Designing a nanobody against a bacterial MmcQ/YjbR family protein

The target is a bacterial DNA-binding protein of the MmcQ/YjbR family: MRRDFSKTEALMTSLRALCANLPGSEEYVMVHHPAFRVGKKPFAIAGLADTREEPTLTINLGPMMQGELLDDPRFVRSPYIGRHGWVTVQAKALKKVELQRLVLDSWRRVASKKHLKERDGDGIEER

The starting nanobody, numbered sequentially rather than by an antibody scheme, is: QVQLVESGGGLVQAGGSLRLSCAASGFTISNYNMAWYRQAPGKEREWVAAINPGGDITKYADSVKGRFTISRDNAKNTVYLQMNSLKPEDTAVYYCYVLIDRGYWGQGTQVTVSA

Here is the predicted structure of the unmutated complex.
Amino acid sequence: MRRDFSKTEALMTSLRALCANLPGSEEYVMVHHPAFRVGKKPFAIAGLADTREEPTLTINLGPMMQGELLDDPRFVRSPYIGRHGWVTVQAKALKKVELQRLVLDSWRRVASKKHLKERDGDGIEER
Amino acid sequence: QVQLVESGGGLVQAGGSLRLSCAASGFTISNYNMAWYRQAPGKEREWVAAINPGGDITKYADSVKGRFTISRDNAKNTVYLQMNSLKPEDTAVYYCYVLIDRGYWGQGTQVTVSA
Repeated sequence: MRRDFSKTEALMTSLRALCANLPGSEEYVMVHHPAFRVGKKPFAIAGLADTREEPTLTINLGPMMQGELLDDPRFVRSPYIGRHGWVTVQAKALKKVELQRLVLDSWRRVASKKHLKERDGDGIEER
Repeated sequence: QVQLVESGGGLVQAGGSLRLSCAASGFTISNYNMAWYRQAPGKEREWVAAINPGGDITKYADSVKGRFTISRDNAKNTVYLQMNSLKPEDTAVYYCYVLIDRGYWGQGTQVTVSA
């Protein structure tokens, strides 16, 4: 394979690996963007770069956590949907463990009790 | 049109200092977080520093804490990166970045730190 992977490929690889361990999660297309949902509720959106841009991660941790995240200048209130608790960050501004935690917390916010039990019953120990 | 133009890169000996500038046009930086990223040859682009609109809240990657300082001059529509105690590992192209409706990048400025 030629070495011509876009930087978008690294983000999507990370998200797919994470979401494989989040019960009920599925990848879908949300108006031209790869996104992840559990049930009918989205929890992560990948903002894919055009030719010159790096990929972004958009997640929702609720209004209180949004306020805390926005104290960190790496995060911005998401355009258009930010009034609903969404924040956007450049994927490359996050350490691997930060990306993992943000995605997990976003999933936990909208996952059903059934899916939460499936994760605990799979031996995953998270806060 | 949103445009970011970096300058101030160059060749410097280890232990030296450089100050990078990012001149913005097509928008007013006073309302936005601003950031610096860098990319060494063969490596992924990595975040370096970010600053809020007021300039009173800054964040840094662990690799540059205590050595680099991000600042802004909203009246000049310009963001700065003061780089002190430079190491060969700091060699990279440095990019200015802003997220408005989408992400905008400058073309970058090369910093080369010789042993």

All structures and binding changes here are computed predictions, not experimental observations.

Is the L99M design predicted to bind worse than the starting nanobody, our first reference? No, it is predicted to bind better. In the binder's CDR3 loop, L99 rests against the target's V76 and T88, while methionine keeps only the V76 contact. Its flexible, unbranched chain may settle more comfortably there, though the contacts alone don't explain the gain. This design becomes the reference.

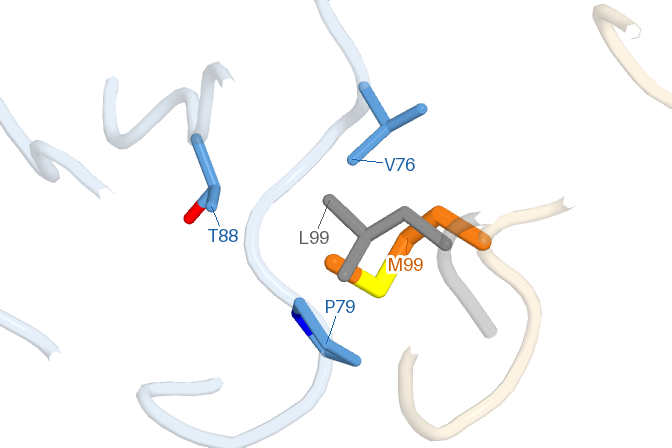
L99M near the target's V76, P79 and T88, with the old side chain in gray, the new one in orange and target residues in blue. The close-ups each come from a single predicted structure, whose polar contacts are dashed; only those that persist from model to model count as bonds in the text.

Is it true that G103S would leave binding unaffected? No, predicted binding rises. G103, also in CDR3, only grazes the target's E53. Serine adds a small hydroxyl group and makes a hydrogen bond to Q90 on a target strand, which is the likely source of the gain. The reference now carries M99 and S103.

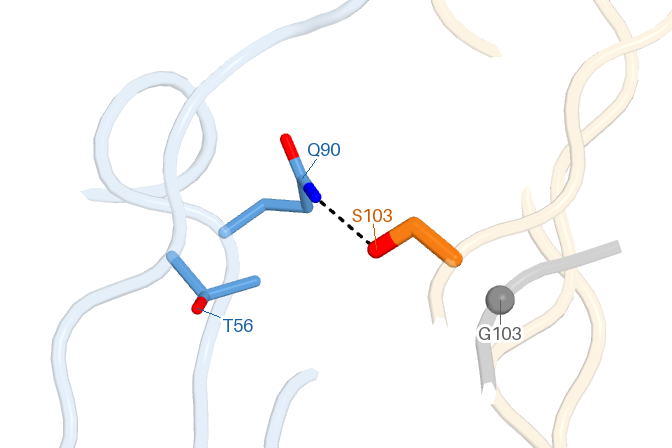
G103S with the target's T56 and Q90.

What is the net effect of N33M on binding? A large predicted loss. N33, in CDR1, lies against the target's P73 and hydrogen bonds to the backbone of P73 and F75. With methionine, the model cannot place the nanobody reliably. A nonpolar side chain cannot replace the amide's hydrogen bonds, so this edit probably removes an anchor on the target loop. N33 stays.

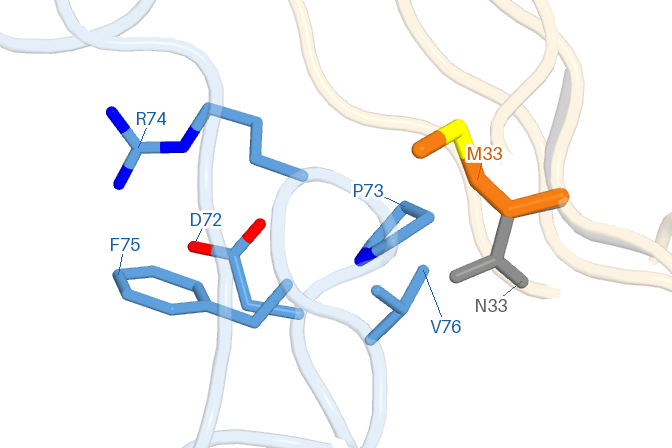
N33M overlaid on the reference pose, with target residues D72 through V76.

Does N52L leave binding unchanged? No, predicted binding goes down sharply. N52, in CDR2, makes only glancing contact with the target's P73, yet the leucine design has no dependable docked structure. So light a contact doesn't account for the loss. The asparagine may help shape its own loop, or suit a spot too polar for leucine.

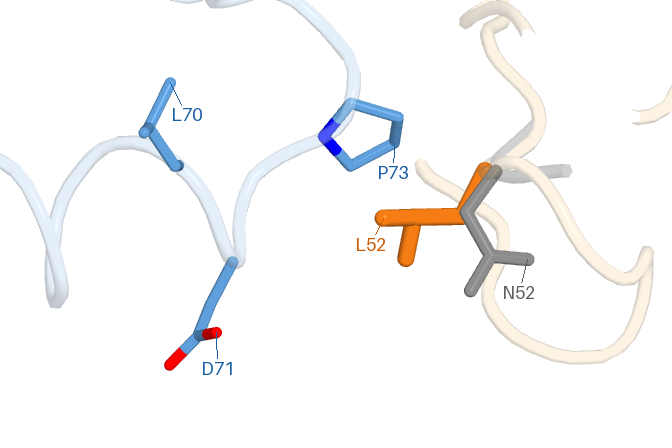
N52L placed on the reference pose, beside the target's L70, D71 and P73.

Is complex formation favored or disfavored by N33H? Strongly disfavored, the model predicts. Histidine can form hydrogen bonds, but no clear binding mode emerges to replace the grip of N33 on the backbone of the target's P73 and F75. Together with the methionine result, this suggests that the position needs the compact size and geometry of asparagine as well as its polarity.

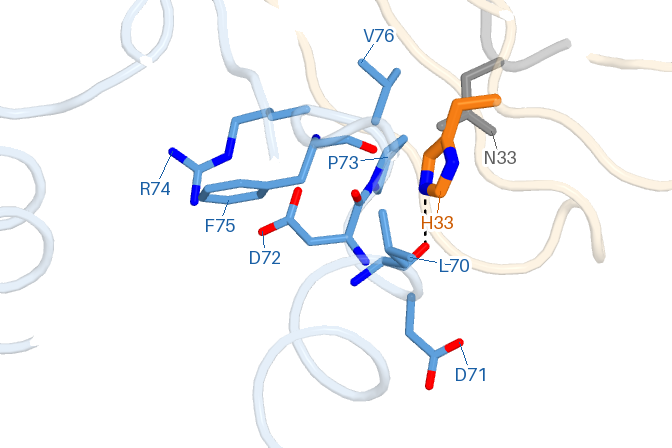
N33H with target residues L70 through V76.

Is the M99D design a worse binder than the reference? Yes, it is predicted to be far worse. M99 sits against the target's V76, and with aspartate the placement of the nanobody becomes uncertain. A short, charged side chain is a poor partner for valine and probably pays a price for shedding its water. The reference keeps M99.

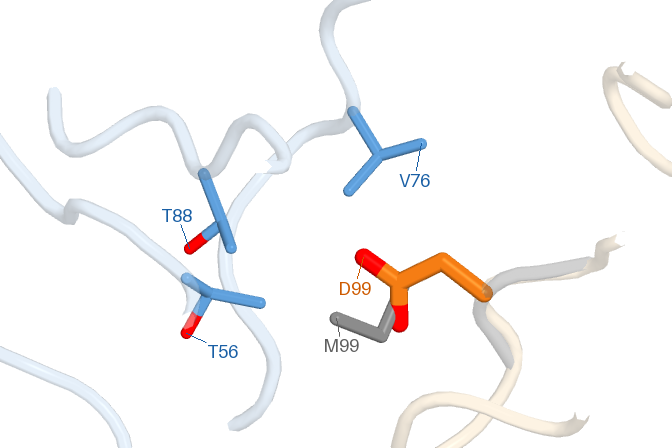
M99D superimposed on the reference pose, with the target's T56, V76 and T88.

Is it true that Y97K would have no effect on binding? No, binding is expected to drop steeply. Y97, at the base of CDR3, both presses against the target's Q90 and hydrogen bonds to it. The lysine design yields no trustworthy complex. Lysine can donate a hydrogen bond, but it trades a broad, rigid ring for a flexible, charged chain, which likely supports Q90 much less well.

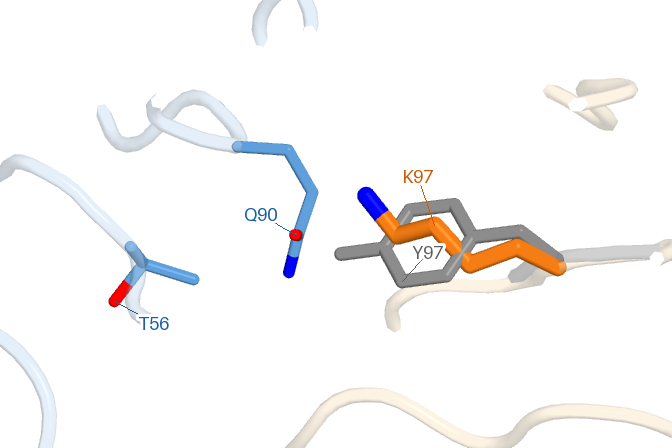
Y97K laid over the reference pose, near the target's T56 and Q90.

What happens to binding overall when the reference receives I51M? There is a net predicted gain. This CDR2 position only brushes the target's P73, both before and after the edit. Elsewhere, the binder's R45 loses its salt bridge to the target's E54, so the contacts offer no explanation for the improvement. An indirect effect on how CDR2 sits is possible. M51 joins M99 and S103 in the reference.

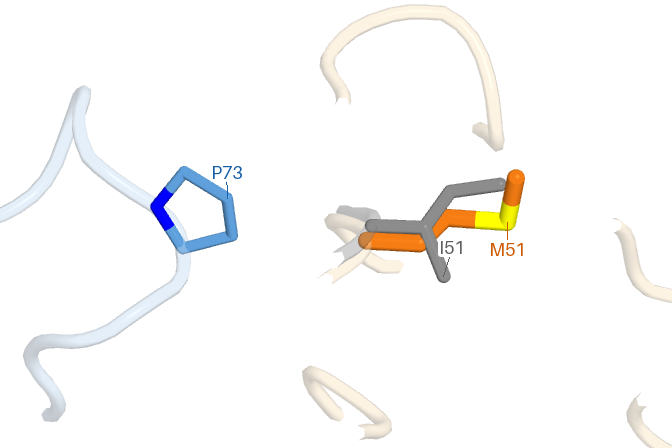
I51M with the target's P73.

Does M99F leave binding as it was? No, predicted binding falls a long way. Phenylalanine is hydrophobic, like the methionine that meets the target's V76, but the model no longer settles on a pose. Since leucine is tolerated and methionine does better, the site seems to want a nonpolar chain that can adapt to it, and a rigid ring may be too bulky.

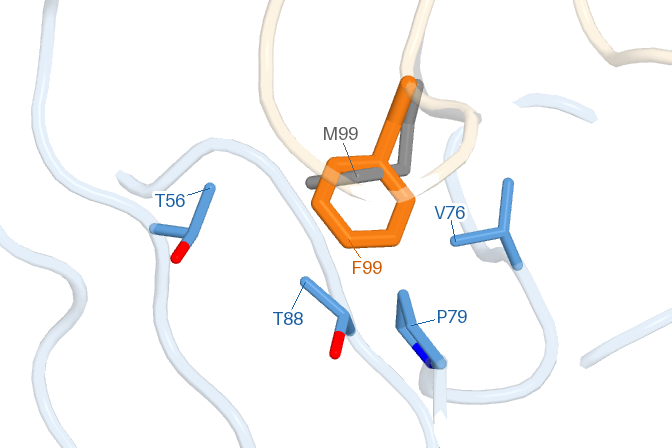
M99F set onto the reference pose, with the target's T56, V76, P79 and T88.

Does N52W favor or disfavor formation of the complex? It heavily disfavors it in the prediction. The faint contact between the binder's N52 and the target's P73 gives way to a design that cannot be docked with confidence. Tryptophan and leucine are both larger and more hydrophobic than asparagine, so crowding or lost polar interactions could lie behind both results.

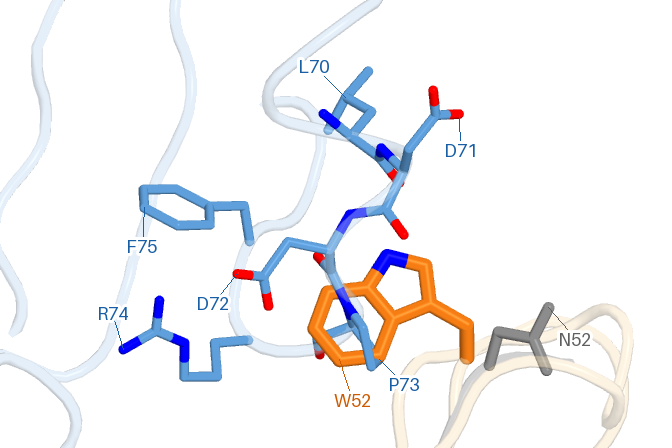
N52W overlaid on the reference pose, with target residues L70 through F75.

Does the R102K design bind worse than the reference? Yes, much worse, according to the model. R102, in CDR3, forms a salt bridge with the target's E53. Lysine preserves the positive charge, yet no reliable arrangement of the two proteins is found. Charge alone appears insufficient, and the longer reach and flat, multipronged tip of arginine may be what this loop requires.

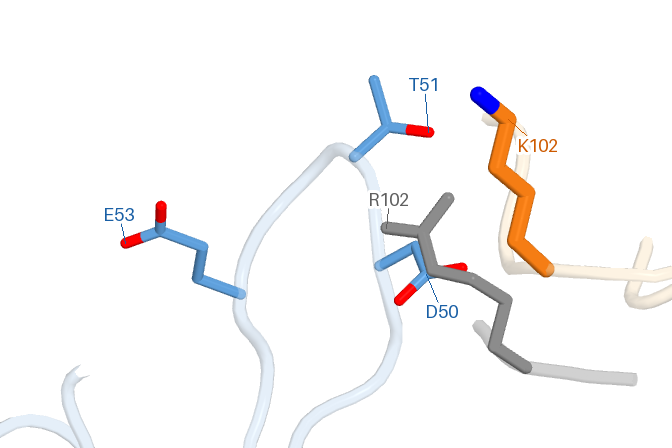
R102K with the target's D50, T51 and E53.

Is it true that binding would be unaffected by S103N? No, it is predicted to drop substantially. Asparagine keeps the hydrogen bond that serine makes to the target's Q90, but other contacts disappear. The binder's R45 loses its hydrogen bond to the backbone of the target's R52, its R102 loses the salt bridge to E53, and its W105 comes away from Q90. The larger side chain seems to keep its own bond at the expense of the surrounding fit, so S103 stays.

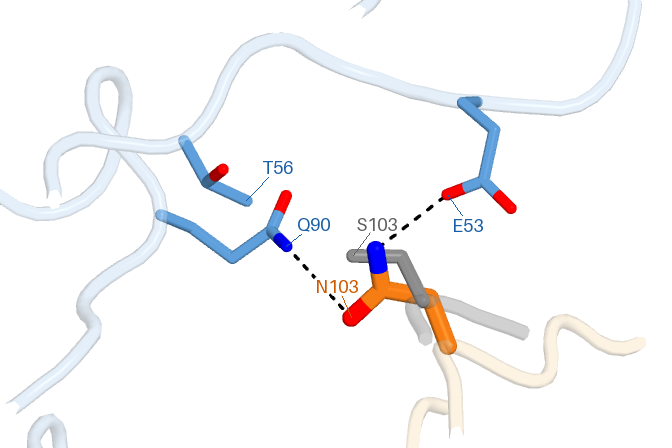
S103N with the target's E53, T56 and Q90.

What is the net effect on binding of Y97R? A heavy predicted loss. Where tyrosine offers the target's Q90 both a ring and a hydrogen bond, arginine leaves the binding mode unresolved. As with lysine, a long, positively charged chain looks like a poor substitute beside this neutral glutamine.

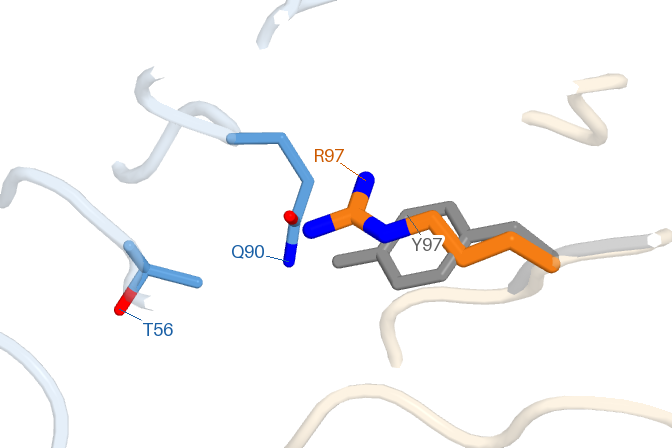
Y97R placed on the reference pose, with the target's T56 and Q90.

Is binding unchanged by Y97F? No, predicted binding goes down, though less than with the charged replacements. Phenylalanine still lies against the target's Q90 but lacks the hydroxyl for the hydrogen bond. Nearby, the binder's Y37 gains contact with the target's A93, and its R45 swaps the backbone bond to R52 for a salt bridge to E54. The ring appears to preserve the docking, while the hydroxyl likely adds strength. Y97 stays.

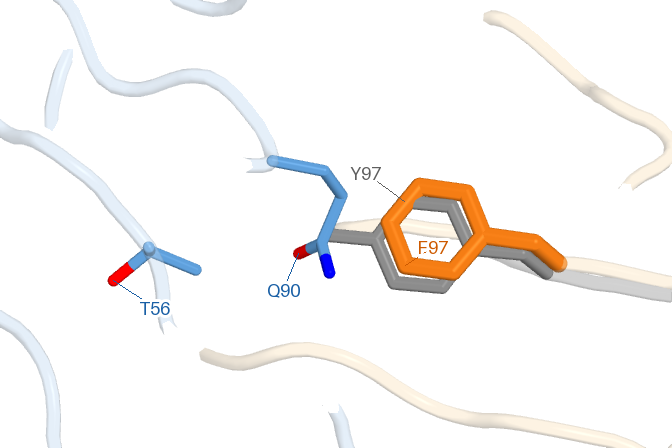
Y97F with the target's T56 and Q90.

Is complex formation favored or disfavored by M51L? It is predicted to be disfavored. Leucine, like methionine, hardly reaches the target's P73, so the contacts again leave the result unexplained. Methionine does better here than both leucine and isoleucine, hinting that an unbranched chain fits best within the nanobody itself.

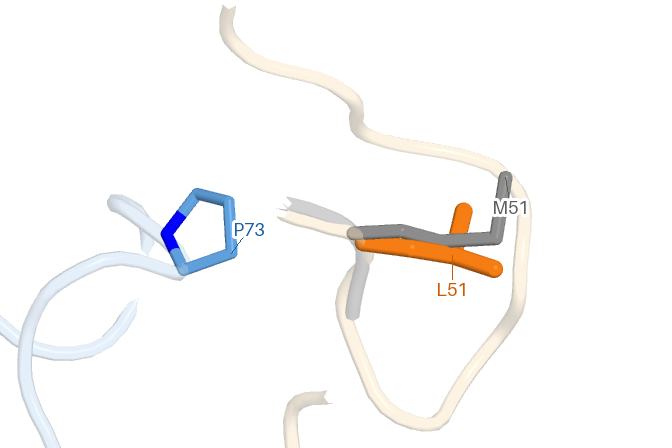
M51L with the target's P73.

The best design overall carries I51M, G103S and L99M. It is predicted to bind far better than the starting nanobody, and its interface is modelled with confidence: QVQLVESGGGLVQAGGSLRLSCAASGFTISNYNMAWYRQAPGKEREWVAAMNPGGDITKYADSVKGRFTISRDNAKNTVYLQMNSLKPEDTAVYYCYVMIDRSYWGQGTQVTVSA

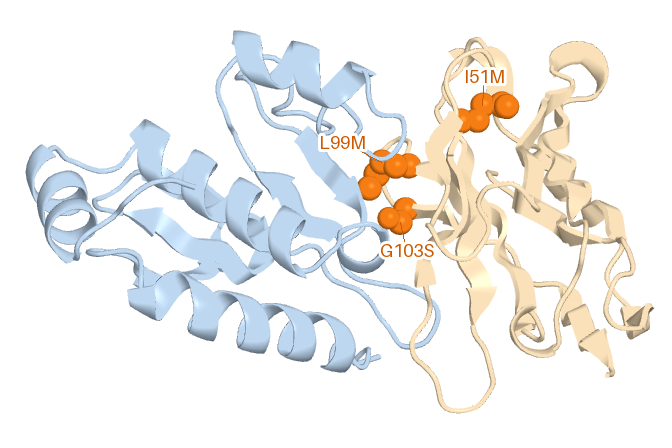
The whole final complex, with the target in pale blue, the binder in pale orange and the side chains that differ from the start as orange spheres.

The predictions favor a binder that holds the target's P73 loop, Q90 and E53 with closely fitted side chains. At the P73 loop, that means asparagine at binder position 33 for backbone hydrogen bonds and methionine at 99 against V76. Just off this contact, they favor asparagine at 52 and methionine at 51, for reasons the contacts don't reveal. The target's Q90 is best served by tyrosine at 97, with both ring and hydroxyl, and a small serine at 103. Its E53 calls for arginine at 102.

The framework completes the modelled interface, though no edit tests it. The binder's E44 and D62 form salt bridges with the target's K92 and K95, respectively, while its Y37, R45, W47 and W105 add packing.

The predictions argue against bulkier side chains at binder positions 33, 52 and 103, a positive charge at 97, and aspartate or phenylalanine at 99. They also caution against trusting a swap because it looks conservative, since R102K, Y97F and M51L all lower predicted binding.